An exposed tryptophan beside a group of charged residues poses two chemical problems at once: a binder must shelter a large aromatic ring from water while satisfying the polar groups around it. The target here, an OmpR/PhoB-type domain-containing protein, presented such a site to a nanobody of 118 residues. All structures and effects described below were predicted, and none was measured.

Target sequence: MQDGEEQILKSILSFLSDTFEITLVEPEQSVKVDFPGLTIFPFERKVMVEGEEVSFTLHEFDLLLFLSSHPQQVFTKKQLYEAVWEDLPIHVDAKVECIISSIRKKLREYAAKEYIKTIWGVGYKFDPS

Starting nanobody: QVQLVESGGGLVQAGGSLRLSCAASGSVSSIYNMGWYRQAPGKQRDFLAVITRGGSTRYADSVKGRFTISRDNAKNTAYLQMNSLKVEDTAVYYCAADDLEYGDPAYWGQGTQVTVSS

Predicted complex (target, then binder):
Amino acid sequence: MQDGEEQILKSILSFLSDTFEITLVEPEQSVKVDFPGLTIFPFERKVMVEGEEVSFTLHEFDLLLFLSSHPQQVFTKKQLYEAVWEDLPIHVDAKVECIISSIRKKLREYAAKEYIKTIWGVGYKFDPS
Amino acid sequence: QVQLVESGGGLVQAGGSLRLSCAASGSVSSIYNMGWYRQAPGKQRDFLAVITRGGSTRYADSVKGRFTISRDNAKNTAYLQMNSLKVEDTAVYYCAADDLEYGDPAYWGQGTQVTVSS
Repeated sequence: MQDGEEQILKSILSFLSDTFEITLVEPEQSVKVDFPGLTIFPFERKVMVEGEEVSFTLHEFDLLLFLSSHPQQVFTKKQLYEAVWEDLPIHVDAKVECIISSIRKKLREYAAKEYIKTIWGVGYKFDPS
Repeated sequence: QVQLVESGGGLVQAGGSLRLSCAASGSVSSIYNMGWYRQAPGKQRDFLAVITRGGSTRYADSVKGRFTISRDNAKNTAYLQMNSLKVEDTAVYYCAADDLEYGDPAYWGQGTQVTVSS
């Protein structure tokens, strides 16, 4: 039973991690976040939109990954800035708006679905439904 | 293909009231959100209120209780009733609209000046 063998392996790895205070590293680089028409590979920093690989800049990818890791949660522009940028919050609204616009443009090139939704006066959420 | 025209701005004394109107024309049957923003000189454009096609509303904290947004879907017009006006309410007021329930504001009016004197 392959499921039983996987469970035993997971138990051994958990025991070793607890016993030796080691940081578990996921053994597979193919961890993915999958939505209708959109797949994100966090470790490869790769995005597939309707089966096509689409190139994102550093902040575009990080913002898309952050939002998609918290589906349905509404984030203010300041919260998004603080999650993605490592500097002091200067020109927060403009920077976030610019990156959101760029992400939307790239997604719209291949997909009709709107993944990032605007909540007027609050910010943005990821909603792949 | 939607055009928005604001009206009702002007000069008013502090404590007074104004009612702004925003008439939409063109491809108006698709409009879902209508809302109001304002911009004082040298400042960023600030959100005030939004109303959905179904009548759900949301307000900025700075105007909650003083401003009321409403809409007449048959006339494709949104209204902003502004009561208890303060000098800090002085700004250019912009109407905004979008076709999507949760889209960015896609259409903007040209703005109407509101000046509140003390």

Numbering is sequential along each chain and follows no antibody scheme. In the starting model, target Trp120 was surrounded by binder residues Asn33 (CDR1), Tyr37 and Phe47 (framework), Val50 and Arg58 (CDR2), and Ala96, Asp98 and Pro105 (CDR3). CDR3 also made polar contacts with target Arg104 and Thr118. Each trial modified the template, meaning the best design so far.

## Trial 1: R58M and Y102W

Predicted binding by the R58M/Y102W variant trailed that of the template. Binder Arg58 had hydrogen-bonded to the backbone of target Trp120, while Tyr102 in CDR3 lay against target Lys117 and Ile119. The variant could not be placed reliably, and the effects of the two mutations could not be separated.

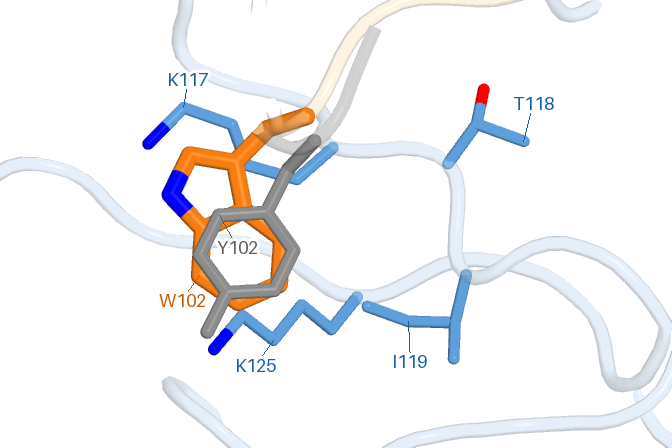
Y102W is shown with the old side chain in gray, the new one in orange, and target Lys117, Thr118, Ile119 and Lys125 in blue. In every panel, a dashed line is a polar contact in that particular model; a bond that most other predictions lack is treated as absent in the text.

## Trial 2: G35A

For this binder, G35A hindered predicted binding. Gly35 in CDR1 had only grazed target Trp120, and the alanine variant had no dependable modelled position. There may have been too little room for even a methyl group.

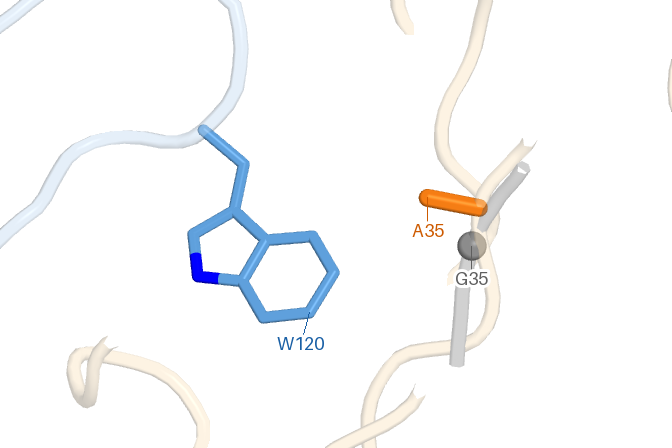
G35A is shown beside target Trp120.

## Trial 3: D104F

The model suggested that D104F impaired recognition of the target. Asp104 in CDR3 had formed a salt bridge with target Arg104 and hydrogen bonds with target Thr118. The new arrangement was uncertain, but a phenyl ring offers neither the charge nor the hydrogen bonding of a carboxylate, which probably explained the loss.

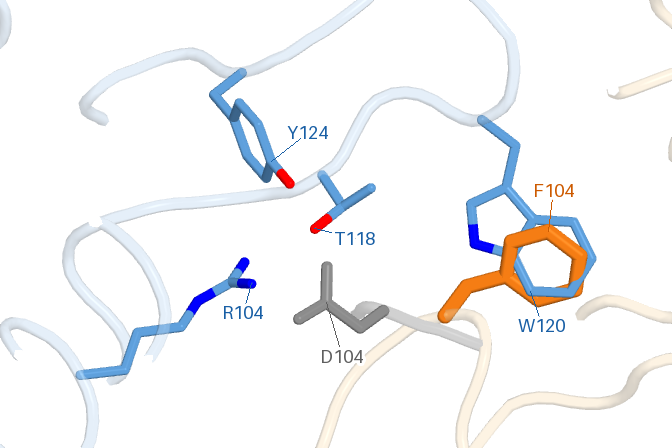
D104F is overlaid on the template's pose, with target Arg104, Thr118, Trp120 and Tyr124.

## Trial 4: R58M

For the R58M variant, computed affinity fell relative to the template, and no clear binding mode emerged. Binder Arg58 had rested against target Ile119, Trp120 and Val122. Methionine can pack similarly but cannot donate arginine's hydrogen bond to the Trp120 backbone, suggesting that the polar tip mattered.

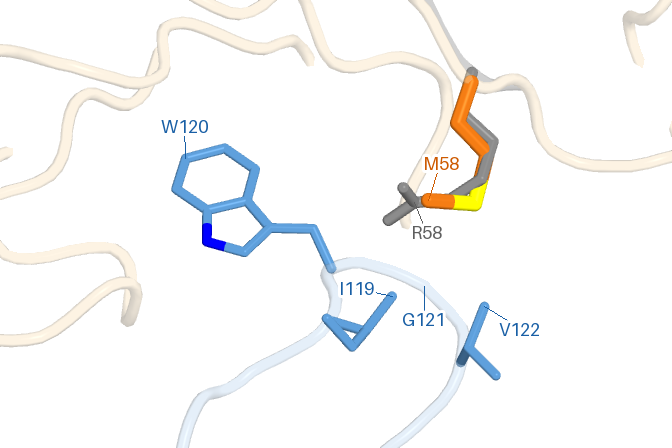
R58M is shown with target Ile119, Trp120, Gly121 and Val122.

## Trial 5: V50I and A97M

With V50I and A97M, the predicted interaction benefited, and this variant became the template. Binder Ile50 pressed against target Trp120 as valine had, its extra carbon perhaps filling the space better. Met97 in CDR3, like alanine before it, hardly reached that ring, so its contacts offered no explanation.

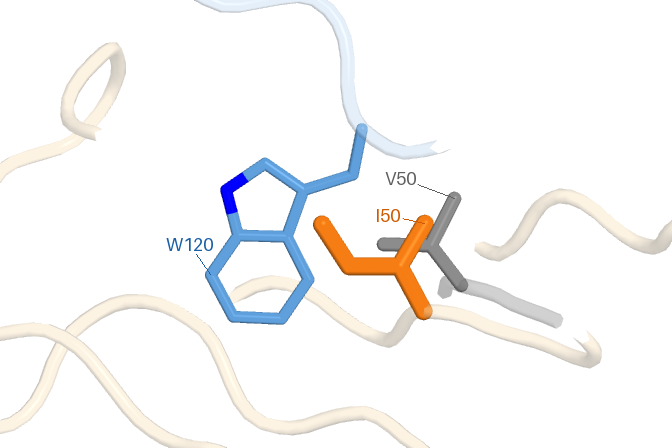
V50I is shown beside target Trp120.

## Trial 6: G103N

The predicted affinity of the G103N variant came out far behind that of the template. The backbone of Gly103 in CDR3 had hydrogen-bonded to target Trp120, and the variant gave no trustworthy complex. Glycine permits backbone angles that other residues resist, which this version of the loop may have needed.

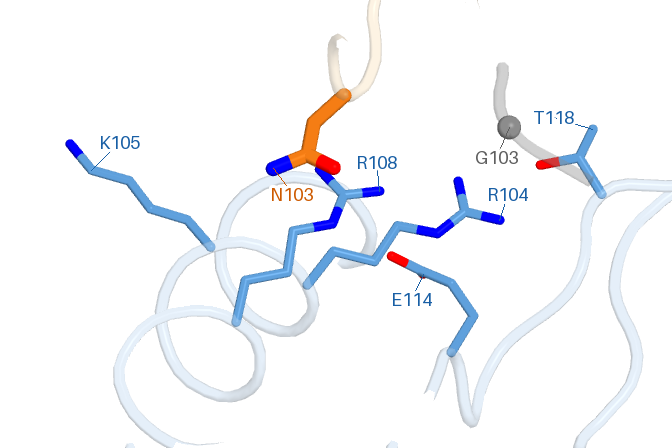
G103N is overlaid on the template's pose, with target Arg104, Lys105, Arg108, Glu114 and Thr118.

## Trial 7: L100P, Y102W and G103L

Modelled binding by the L100P/Y102W/G103L variant lagged far behind that of the template. In CDR3, Leu100 had skimmed target Arg108, Tyr102 had made backbone hydrogen bonds to target Arg104 and Thr118, and Gly103 had bonded to target Trp120. The new contacts were unresolved. A rigid proline and two bulkier side chains may together have distorted the loop.

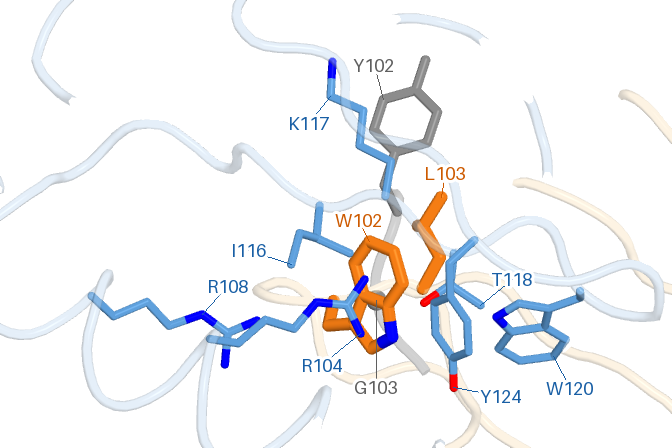
G103L and Y102W are overlaid on the template's pose, with target residues including Arg104, Lys117, Thr118 and Trp120.

## Trial 8: Y102F and G103D

Together, Y102F and G103D greatly hindered predicted binding. The mutations removed the hydroxyl from the binder ring lying against target Lys117 and put a charge on the residue whose backbone had bonded to target Trp120. Without a reliable structure, the loss could not be traced to a particular contact.

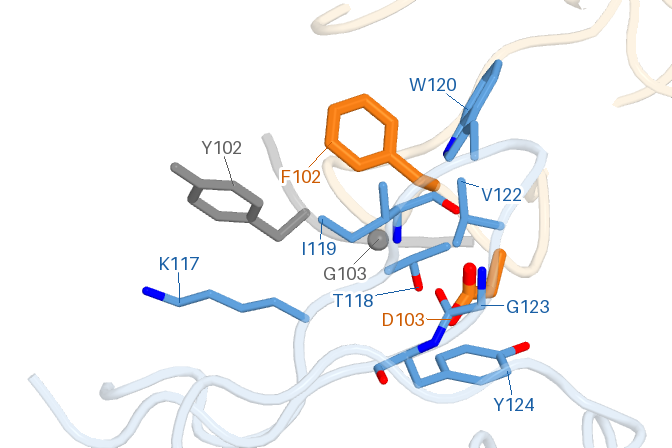
Y102F and G103D are overlaid on the template's pose, with target residues including Lys117, Thr118 and Trp120.

## Trial 9: M97A

The model suggested that M97A weakened recognition of the target. This reversion showed that binder Met97 contributed to the template, although both side chains made only glancing contact with target Trp120. Methionine may have acted indirectly, by supporting the base of CDR3.

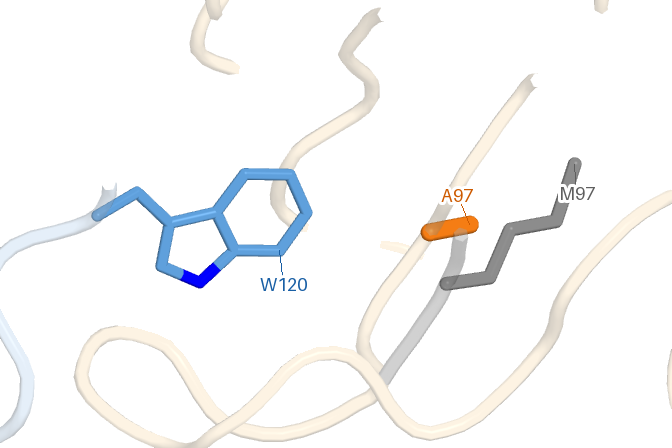
M97A is shown beside target Trp120.

## Trial 10: I50V

For the I50V variant, expected affinity dropped relative to the template. Binder Val50 still met target Trp120, and binder Arg58 gained contact with target Ile119, but this apparently did not compensate for the smaller side chain. Both Ile50 and Met97 therefore stayed.

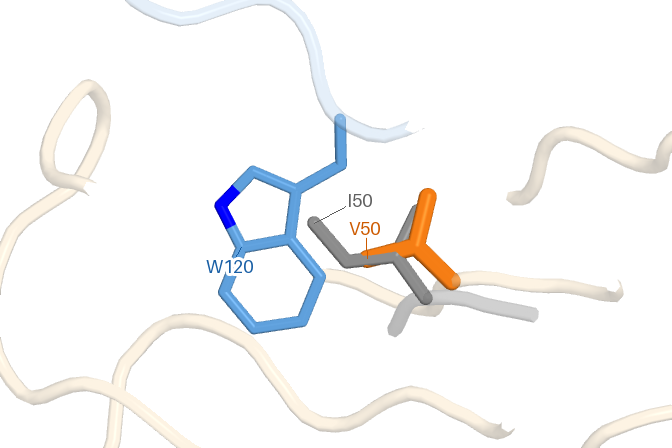
I50V is shown beside target Trp120.

## Trial 11: I50P and G103R

With I50P and G103R, the modelled interaction suffered severely, and the binder's placement became uncertain. Proline may have disturbed the binder strand that held Ile50 against target Trp120. Arginine, besides replacing a flexible glycine, may have been repelled by target Arg104.

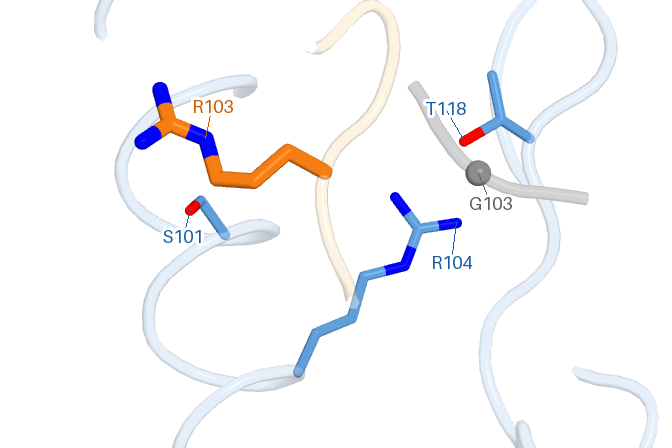
G103R is overlaid on the template's pose, with target Ser101, Arg104 and Thr118.

## Trial 12: I50V, D98N and G103D

The predicted affinity of the I50V/D98N/G103D variant came out far ahead, making it the new template. Binder Val50 and Asn98 preserved the packing against target Trp120. Binder Asp103 kept the backbone hydrogen bond to that residue and added salt bridges with target Arg104 and Arg108, which plausibly outweighed repulsion from nearby target Glu114.

Yet G103D had been part of a large loss in trial 8, and I50V alone had been unfavorable. Perhaps neutralizing binder Asp98 allowed the loop to accept another acid, or the smaller valine eased its fit. The gain could be credited only to the combination.

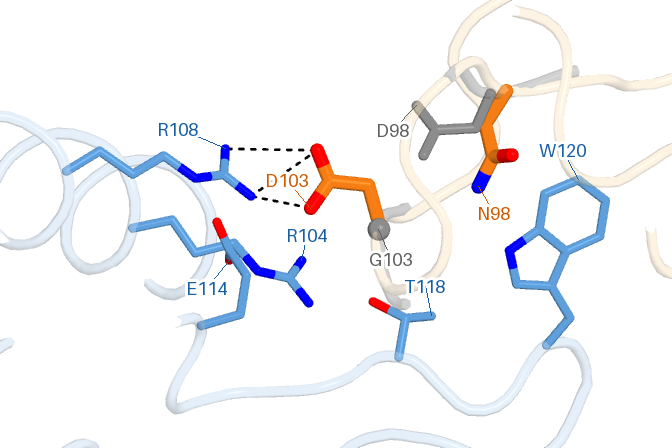
G103D and D98N are shown with target Arg104, Arg108, Glu114, Thr118 and Trp120.

## Trial 13: Y102F

Computed binding by the Y102F variant surpassed that of the template, and the mutation was carried forward. Binder Phe102 retained the backbone hydrogen bonds to target Arg104 and Thr118, which required no hydroxyl on the ring. It now lay against target Glu114 as well as Lys117, suggesting a closer fit in this version of the loop.

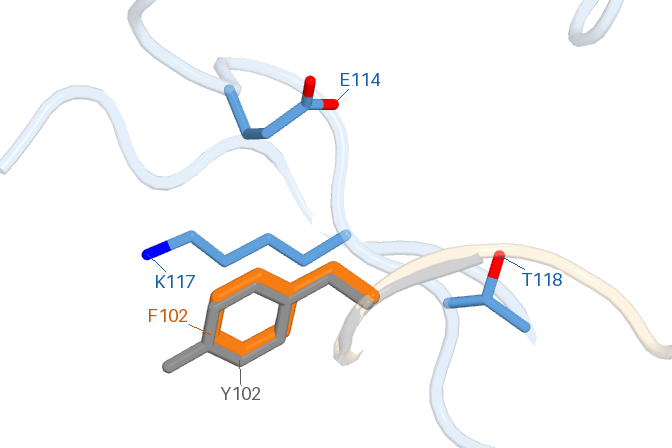
Y102F is shown with target Glu114, Lys117 and Thr118.

## Trial 14: V50Y, R58T and P105Q

For this binder, V50Y, R58T and P105Q together sharply hindered predicted binding, leaving no well-defined complex. All three binder positions had contacted target Trp120. Tyrosine may have crowded the ring, threonine was probably too short for arginine's hydrogen bond, and glutamine lacked proline's rigidity.

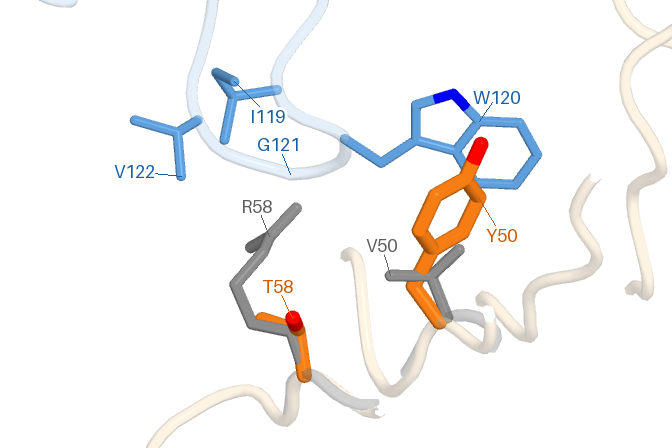
R58T and V50Y are overlaid on the template's pose, with target Ile119, Trp120, Gly121 and Val122.

## Trial 15: V50F and P105I

The model suggested that V50F with P105I greatly impaired recognition of the target. Binder Val50 and Pro105 had both lined the pocket for target Trp120, and their replacements remained hydrophobic. Although the new geometry was undetermined, the result implied that size and shape also mattered.

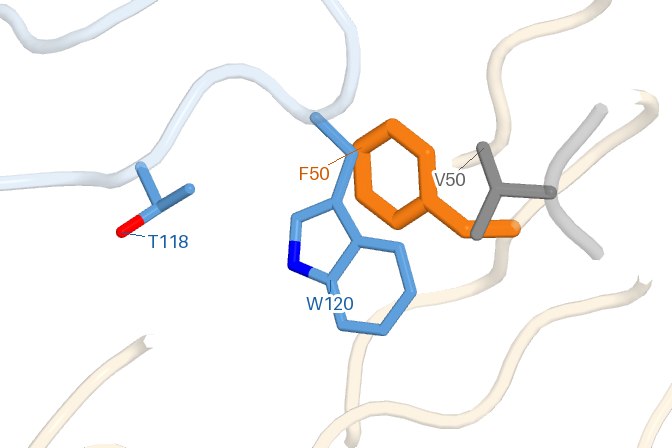
V50F is shown with target Thr118 and Trp120.

## What the predictions favored

The best design was the variant from trial 13, which differed from the start by A97M, D98N, Y102F and G103D. Its predicted binding was far better than that of the starting nanobody, and its interface was modelled with confidence.

Final nanobody: QVQLVESGGGLVQAGGSLRLSCAASGSVSSIYNMGWYRQAPGKQRDFLAVITRGGSTRYADSVKGRFTISRDNAKNTAYLQMNSLKVEDTAVYYCAMNDLEFDDPAYWGQGTQVTVSS

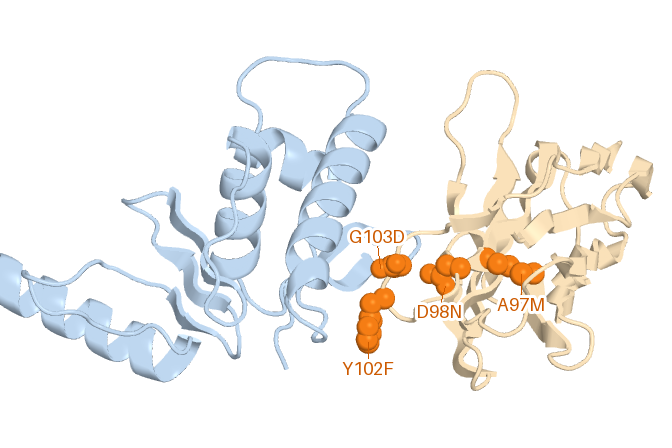
The final complex is shown with the target in pale blue, the binder in pale orange, and the side chains changed from the start as orange spheres.

The predictions favored a binder that enclosed target Trp120 with Asn33, Tyr37, Phe47, Ala96, Asn98, Pro105 and a branched aliphatic residue at position 50, while its Arg58 held the target backbone. Methionine was preferred to alanine at binder position 97 despite little direct contact. Beside the pocket, the acidic binder residues Asp103 and Asp104 paired with the target's arginines, and Phe102 combined aromatic packing with backbone hydrogen bonds. Asp103 was favored only in company with binder Asn98 and Val50.

The predictions argued against enlarging binder Gly35 or exchanging Arg58 or Asp104 for a nonpolar residue. Asparagine at binder position 103 also fared poorly, as did combinations that placed leucine or arginine there, put proline or an aromatic ring at position 50, or replaced Pro105.